Substitutions in a minibinder against cytochrome c oxidase subunit 6b-3

The target was cytochrome c oxidase subunit 6b-3 from Mesangiospermae.

Target sequence: MEDEIELKTAPADFRFPTTNQTRHCFTRYIEFHRCTTAKGEDANECERFAKYYRALCPGEWVDKWNEQRETGTFPGPL

Starting binder sequence: PSPEELAEEELEELLDEMGEFPKEFEDLIIEMIQYLRDRGFPLRIMVAALRRAIEIVRREGIESAAEVERVVREVIREARAAQQ

A model of the two together, with the target as the first chain:
Amino acid sequence: MEDEIELKTAPADFRFPTTNQTRHCFTRYIEFHRCTTAKGEDANECERFAKYYRALCPGEWVDKWNEQRETGTFPGPL
Amino acid sequence: PSPEELAEEELEELLDEMGEFPKEFEDLIIEMIQYLRDRGFPLRIMVAALRRAIEIVRREGIESAAEVERVVREVIREARAAQQ
């Protein structure tokens, strides 16, 4: 069974994505949340962005970004 | 565009192809991709794994989550072998 804790030591600083592998990750995460803000949390047309970032982004990055959104400290243009 | 950027675009196209699957199947296949990414597999192997999983589900007419889990484990085994 995979364990997210074991993988936290491999990624670079998740606050500042710096590799080509993560460029679409951060962009798709932002697009998803902008989409749901504009069209509603349940809008089917936003779901594709969720699929993209869930596949591209490490789980601990998404967890941290979700926390930052809740506290108003998210570093991206939302 | 860089090879990594092309691989990201291809991954996204394959994710769109899964849109016809039940959500339970999509979730399991996405978990496979997340597993590979968190283990450090290159994007090109992640793309091959996604394409392979979709191919098997379509070809075998898979209708249960248990069968998708079997496919996911087999594709992970293939990806690990290919990385070596």

All structures and changes in binding described here were computed, and none was measured.

The first design carried D27N in the binder's second helix, where D27 had only grazed the target's R54. The D27N form was predicted to grip the target about as tightly as the starting binder. N27 hydrogen-bonded to R54, the pose shifted, and the binder's E8 gained a hydrogen bond to the target's H24. These bonds apparently added little, and the starting binder remained the parent sequence, the best so far and the basis for further substitutions.

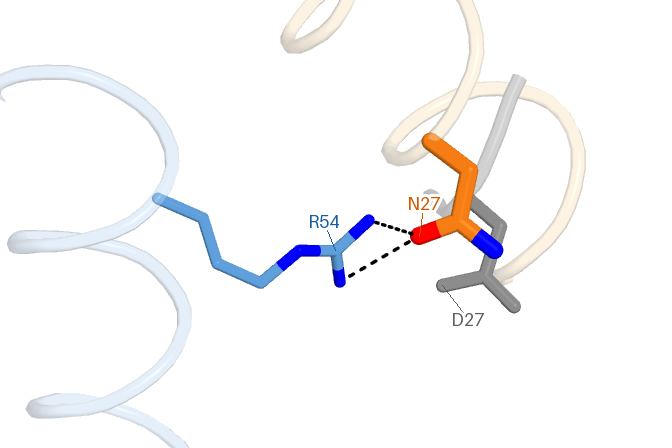
D27N beside the target's R54, with the old side chain in gray, the new one in orange and target residues in blue. The close-ups each come from a single predicted structure, whose polar contacts are dashed; the text goes by what most predictions agree on, which may be fewer bonds.

The next design combined R37M, P42S and L43I. The binder's R37, in the second helix, had hydrogen-bonded to the target backbone at R54, A55 and C57 and rested against L56, C57 and P58. P42, in a loop, had no lasting contact, and L43, in the third helix, brushed the target's Q21 and L56. Given all three, the binder was expected to bind much as before, and they were not kept. M37 lay against L56 and P58 without the hydrogen bonds, S42 stayed clear, and I43 brushed L56. The pose shifted and the binder's D38 bonded to the backbone of the target's G59, perhaps making up for the losses.

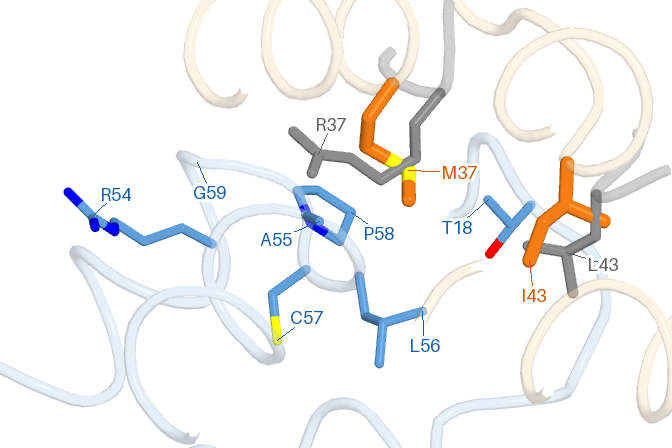
R37M and L43I with target residues T18 and R54 through G59.

I30L changed a second-helix residue that had rested against the target's K51. The prediction was that it left binding essentially unchanged. L30 leaned on the target's A55 instead, seemingly trading one nonpolar contact for a comparable one, and the parent sequence stood.

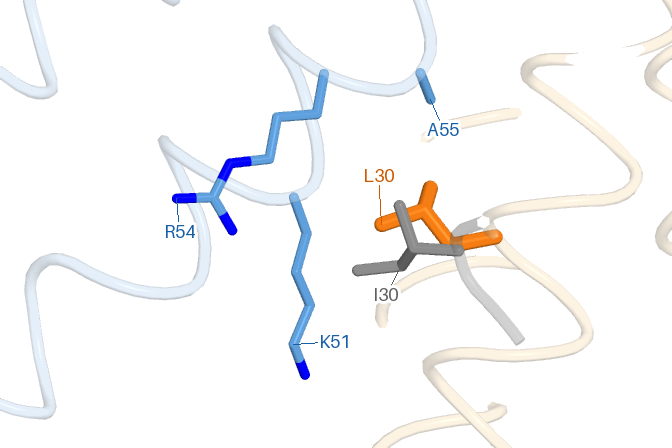
I30L with the target's K51, R54 and A55.

E4R reversed a charge in the first helix, where E4 had only just reached the target's N20. This form was modelled as holding the target about as tightly, and was not kept. R4 lay against N20 and hydrogen-bonded to its backbone, but also approached the target's R23. Repulsion between the arginines may have cancelled the gain.

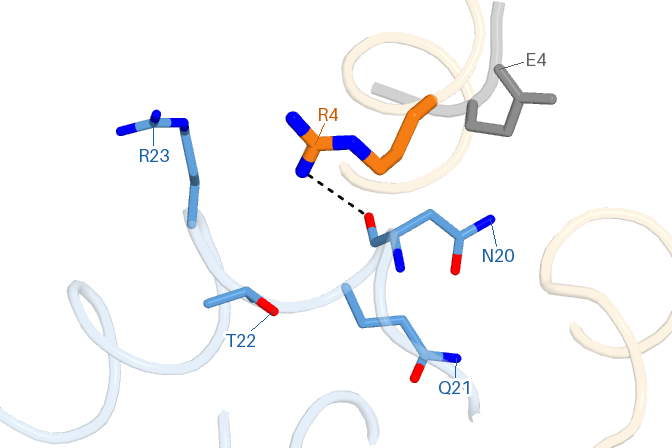
E4R with target residues N20 through R23.

K23E replaced a second-helix lysine that had sat near the like charge of the target's R54. With K23E, the binder was expected to bind worse, and the lysine stayed. The variant could not be placed reliably on the target, so its contacts offered no explanation for why removing an apparent repulsion failed to help.

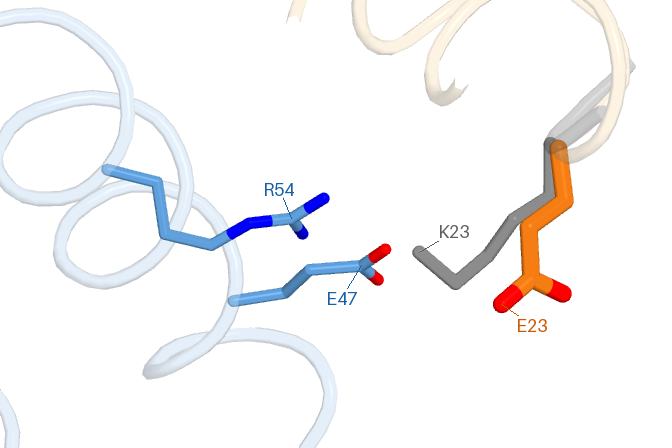
K23E, with the variant laid onto the earlier design's pose, near the target's E47 and R54.

E8I altered the first helix where E8 had lain against the target's Q21 and H24. The calculation suggested that it strengthened binding greatly, and this design became the parent sequence. I8 kept both contacts and added the target's N20 and L56, although the binder's E12 lost its hydrogen bond to H24. A branched hydrocarbon probably filled this patch without the cost of stripping water from a carboxylate.

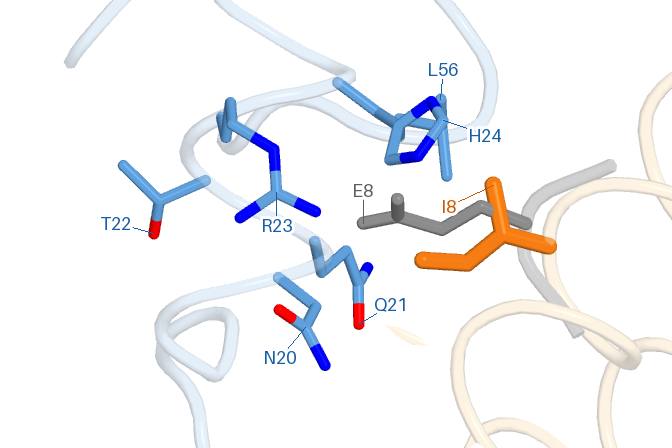
E8I with target residues N20 through H24 and L56.

L50A shortened a third-helix residue that had no lasting contact with the target. The L50A form was predicted to grip less tightly than the parent sequence and was dropped. A50 also stayed clear of the target, but the binder's L11 lost contact with the target's L56, while its Q34 settled against the target's R54. The leucine may have supported the helices that form the binding face.

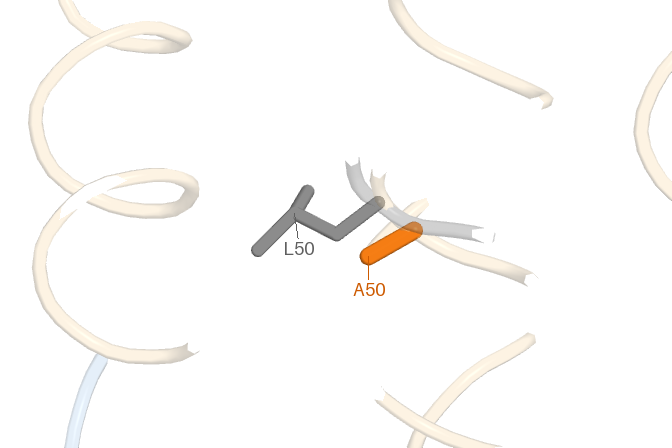
L50A, with no target residue close enough to be drawn.

M46R changed another third-helix residue, one that had grazed the target's A55. Given M46R, the binder was expected to bind about the same, so the parent sequence stood. R46 and the binder's E4 both gained hydrogen bonds to the target's Q21, while the binder's I8 lost contact with the target's L56. The polar gains and nonpolar loss may have balanced.

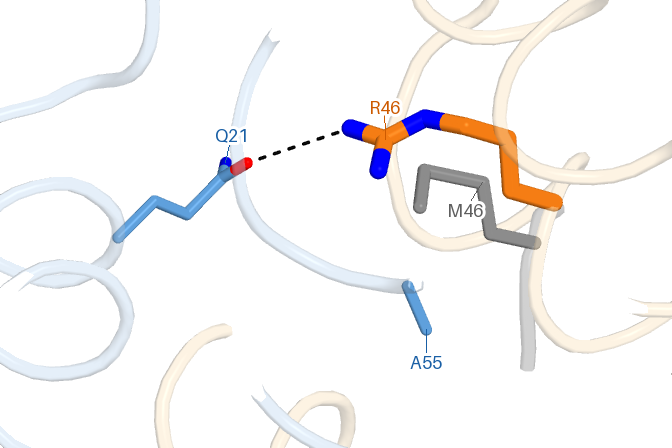
M46R with the target's Q21 and A55.

I8T replaced the isoleucine that had contacted the target's N20, Q21, H24 and L56. The prediction was that it weakened binding, and I8 was retained. T8 reached only N20 and H24. Threonine is branched too, but smaller and more polar, so the result supported the idea that this patch favored nonpolar bulk.

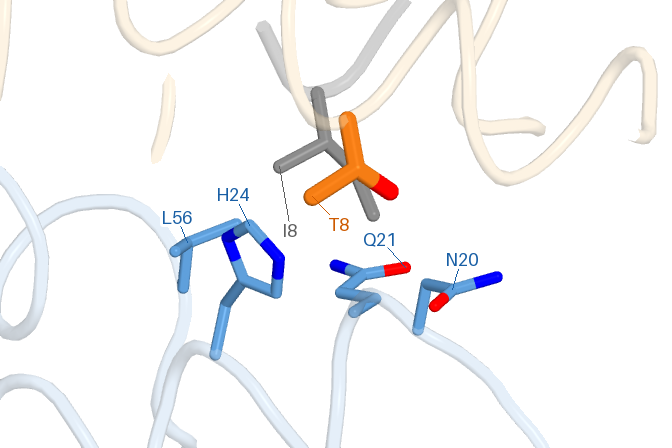
I8T with the target's N20, Q21, H24 and L56.

E26M replaced a second-helix glutamate that had formed a salt bridge with the target's K51. This form was modelled as gripping less tightly and was set aside. M26 still lay against K51 but could not pair with its charge, which suggested that the lysine preferred a polar partner here.

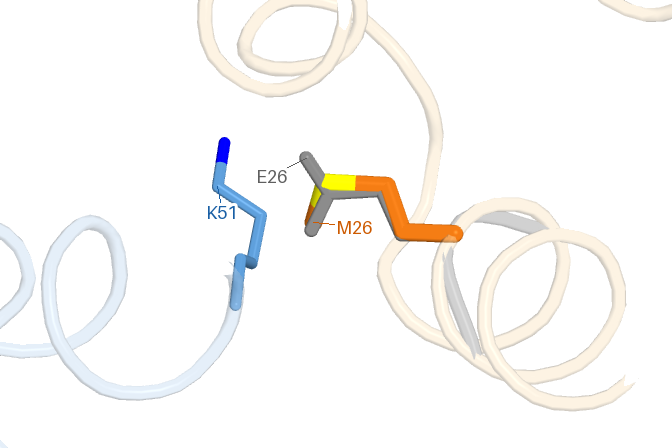
E26M beside the target's K51, with the old binder laid onto the new pose.

D16L changed a first-helix residue that had both rested on and hydrogen-bonded to the target's Y52. With D16L, the binder was expected to bind far worse, and D16 stayed. No dependable bound arrangement emerged, so the cause was uncertain. Leucine cannot accept the tyrosine's hydrogen bond, which may have been an important anchor.

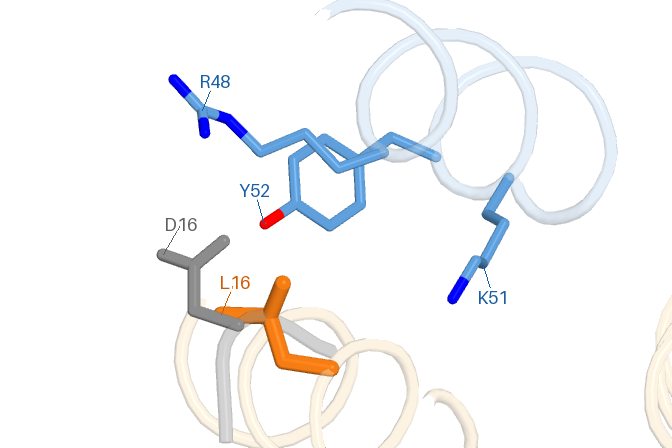
D16L with the target's R48, K51 and Y52.

M18E placed an acid in the first helix, where M18 had lightly brushed the target's K51. The calculation suggested that it weakened binding, and it was not kept. E18 formed a salt bridge with K51, but the binder's L11 lost contact with the target's L56. An exposed ion pair may have been too little to repay the disturbed packing.

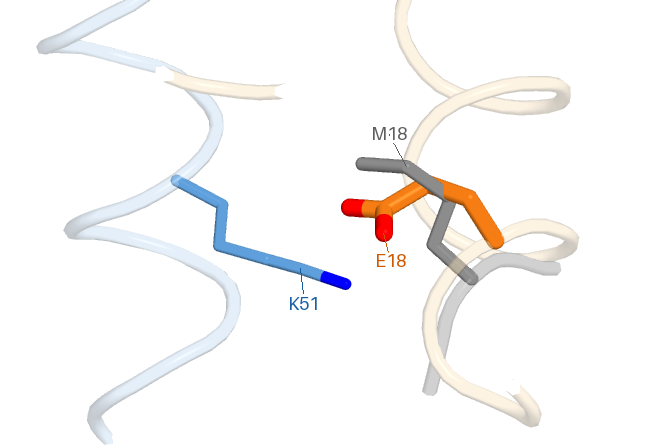
M18E beside the target's K51.

R37Y replaced the binder arginine that had hydrogen-bonded to the target backbone at R54, A55 and C57 and lain against C57. The R37Y form was predicted to grip far less tightly and was dropped. Y37 contacted the target's Q21, L56, C57 and P58 and bonded to the backbone of L56, so contacts were not scarce. Since methionine had been tolerated alongside other substitutions, the rigid ring may have mattered more than the lost arginine bonds.

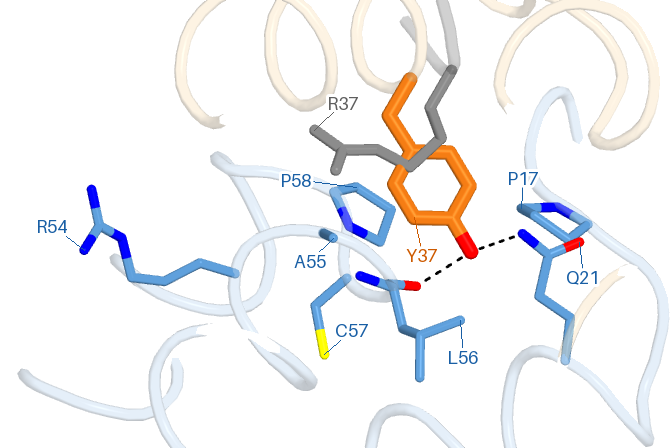
R37Y with target residues P17, Q21 and R54 through P58.

The next design combined E26Q, Y35R and F41I. The binder's E26 had made the salt bridge with the target's K51, while Y35 in the second helix and F41 in the following loop had no lasting target contact. Given all three, the binder was expected to bind better, and this became the parent sequence. Q26 hydrogen-bonded to K51, keeping the polar pairing that methionine had lacked. R35 and I41 stayed off the target, and the binder's E5 came to rest against the target's H24. The gain could not be assigned to any one substitution.

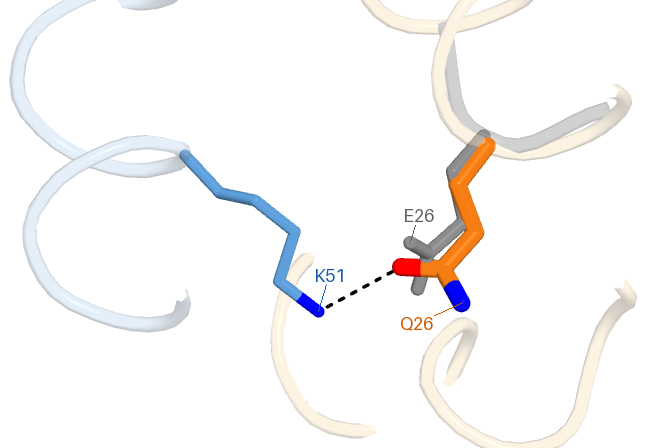
E26Q beside the target's K51.

S2A, E4P and L11I were then made together. The binder's S2, just before the first helix, had hydrogen-bonded to the target's N20. E4 had rested on N20 and bonded to the backbone there and at Q21, and L11 had lain against the target's L56. The prediction was that the set weakened binding, so it was not kept. A2 and I11 made no lasting contact, and P4 only leaned on the target's T18. The binder's E5 moved from the target's H24 to bond with N20, while its E12 took up H24. The lost hydrogen bonds, the lost leucine contact or both could have been responsible.

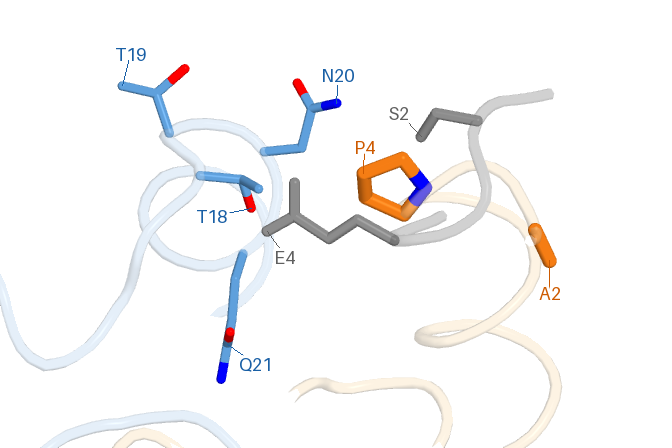
E4P and S2A with target residues T18 through Q21.

M46R was tried again in the current parent sequence, where M46 still grazed the target's A55. This time the M46R form was predicted to grip more tightly, and it became the parent sequence. R46 itself only skimmed the target's Q21 and A55. The binder's E4 gained hydrogen bonds to the target's T18 and Q21, and its P42 met the target's F14, while S2 and E4 gave up earlier contacts with N20. The benefit was probably indirect and dependent on the surrounding sequence.

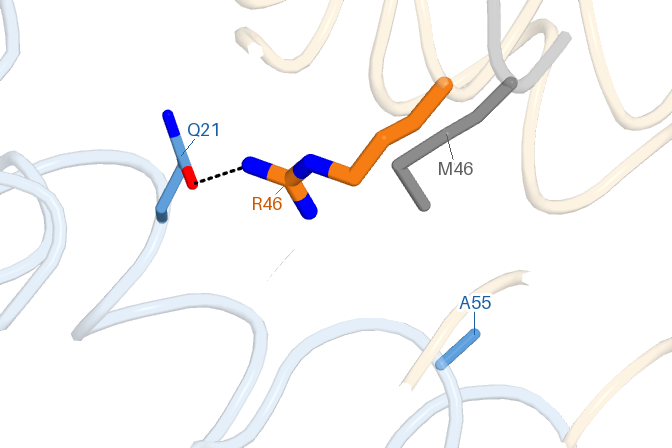
M46R with the target's Q21 and A55.

P42T replaced the loop proline that now lay against the target's F14. With P42T, the binder was expected to bind much the same, and the parent sequence stood. T42 made no lasting contact, which suggested that the contact with F14 contributed little.

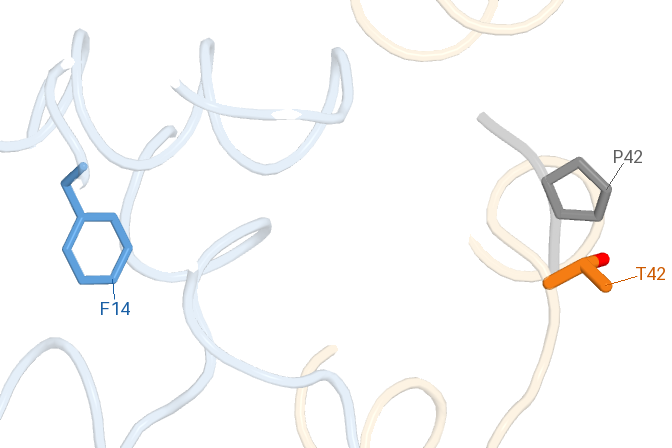
P42T near the target's F14.

L43I was made on its own, at a third-helix leucine that had rested against the target's Q21. The calculation suggested that it left binding about unchanged, and it was not kept. I43 preserved that contact. The binder's E4 settled against Q21 and its I8 against the target's L56, but its E5 lost the salt bridge with the target's R23 and its P42 left F14. These changes apparently evened out.

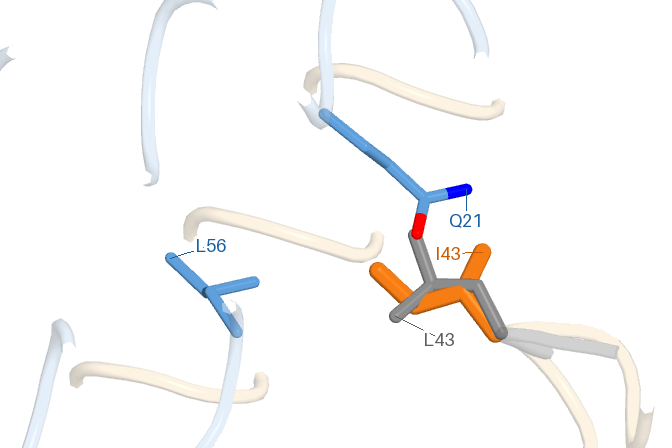
L43I with the target's Q21 and L56.

The best design overall carried E8I, E26Q, Y35R, F41I and M46R. It was predicted to bind far better than the starting binder, with a confidently modelled interface.

Final binder sequence: PSPEELAIEELEELLDEMGEFPKEFQDLIIEMIQRLRDRGIPLRIRVAALRRAIEIVRREGIESAAEVERVVREVIREARAAQQ

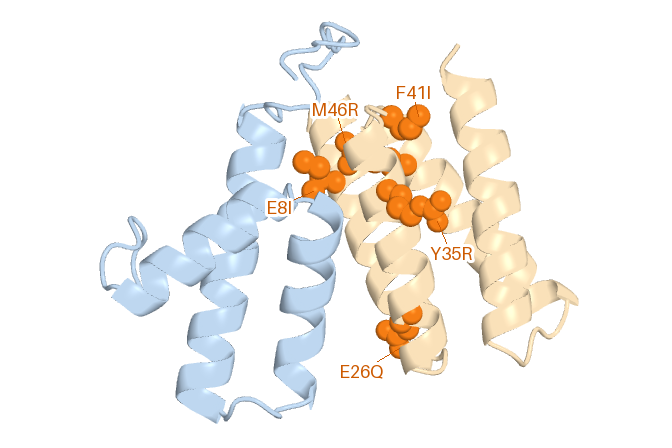
The whole final complex, with the target in pale blue, the binder in pale orange and side chains that differ from the start as orange spheres.

Taken together, the predictions favored an interface carried mainly by the binder's first two helices. The clearest preference was for nonpolar bulk at binder position 8, with isoleucine against the target's N20, Q21 and H24. The binder's L11, L15 and I33 covered the target's L56, Y52 and A55, and its I30 lay against K51 and R54.

Polar binder residues surrounded these contacts. E4 bonded to the target's T18, N20 and Q21, while E5, E12, D16 and D27 paired with the target's R23, R28, R48 and R54, respectively. The predictions favored keeping D16, which also bonded to the target's Y52, and a polar partner for the target's K51 at binder position 26. The binder's Q34 and R37 bonded to the target backbone, with position 37 appearing to suit a long, flexible side chain. Arginine was favored at binder position 46, though only in the later sequence.

The predictions disfavored a small polar residue at binder position 8, nonpolar replacements at 16 or 26, an aromatic ring at 37, glutamate at 18 or 23, and shortening L50. An added hydrogen bond or salt bridge did not by itself ensure a predicted gain, and several designs expected to bind worse had lost the contact between the binder's L11 and the target's L56.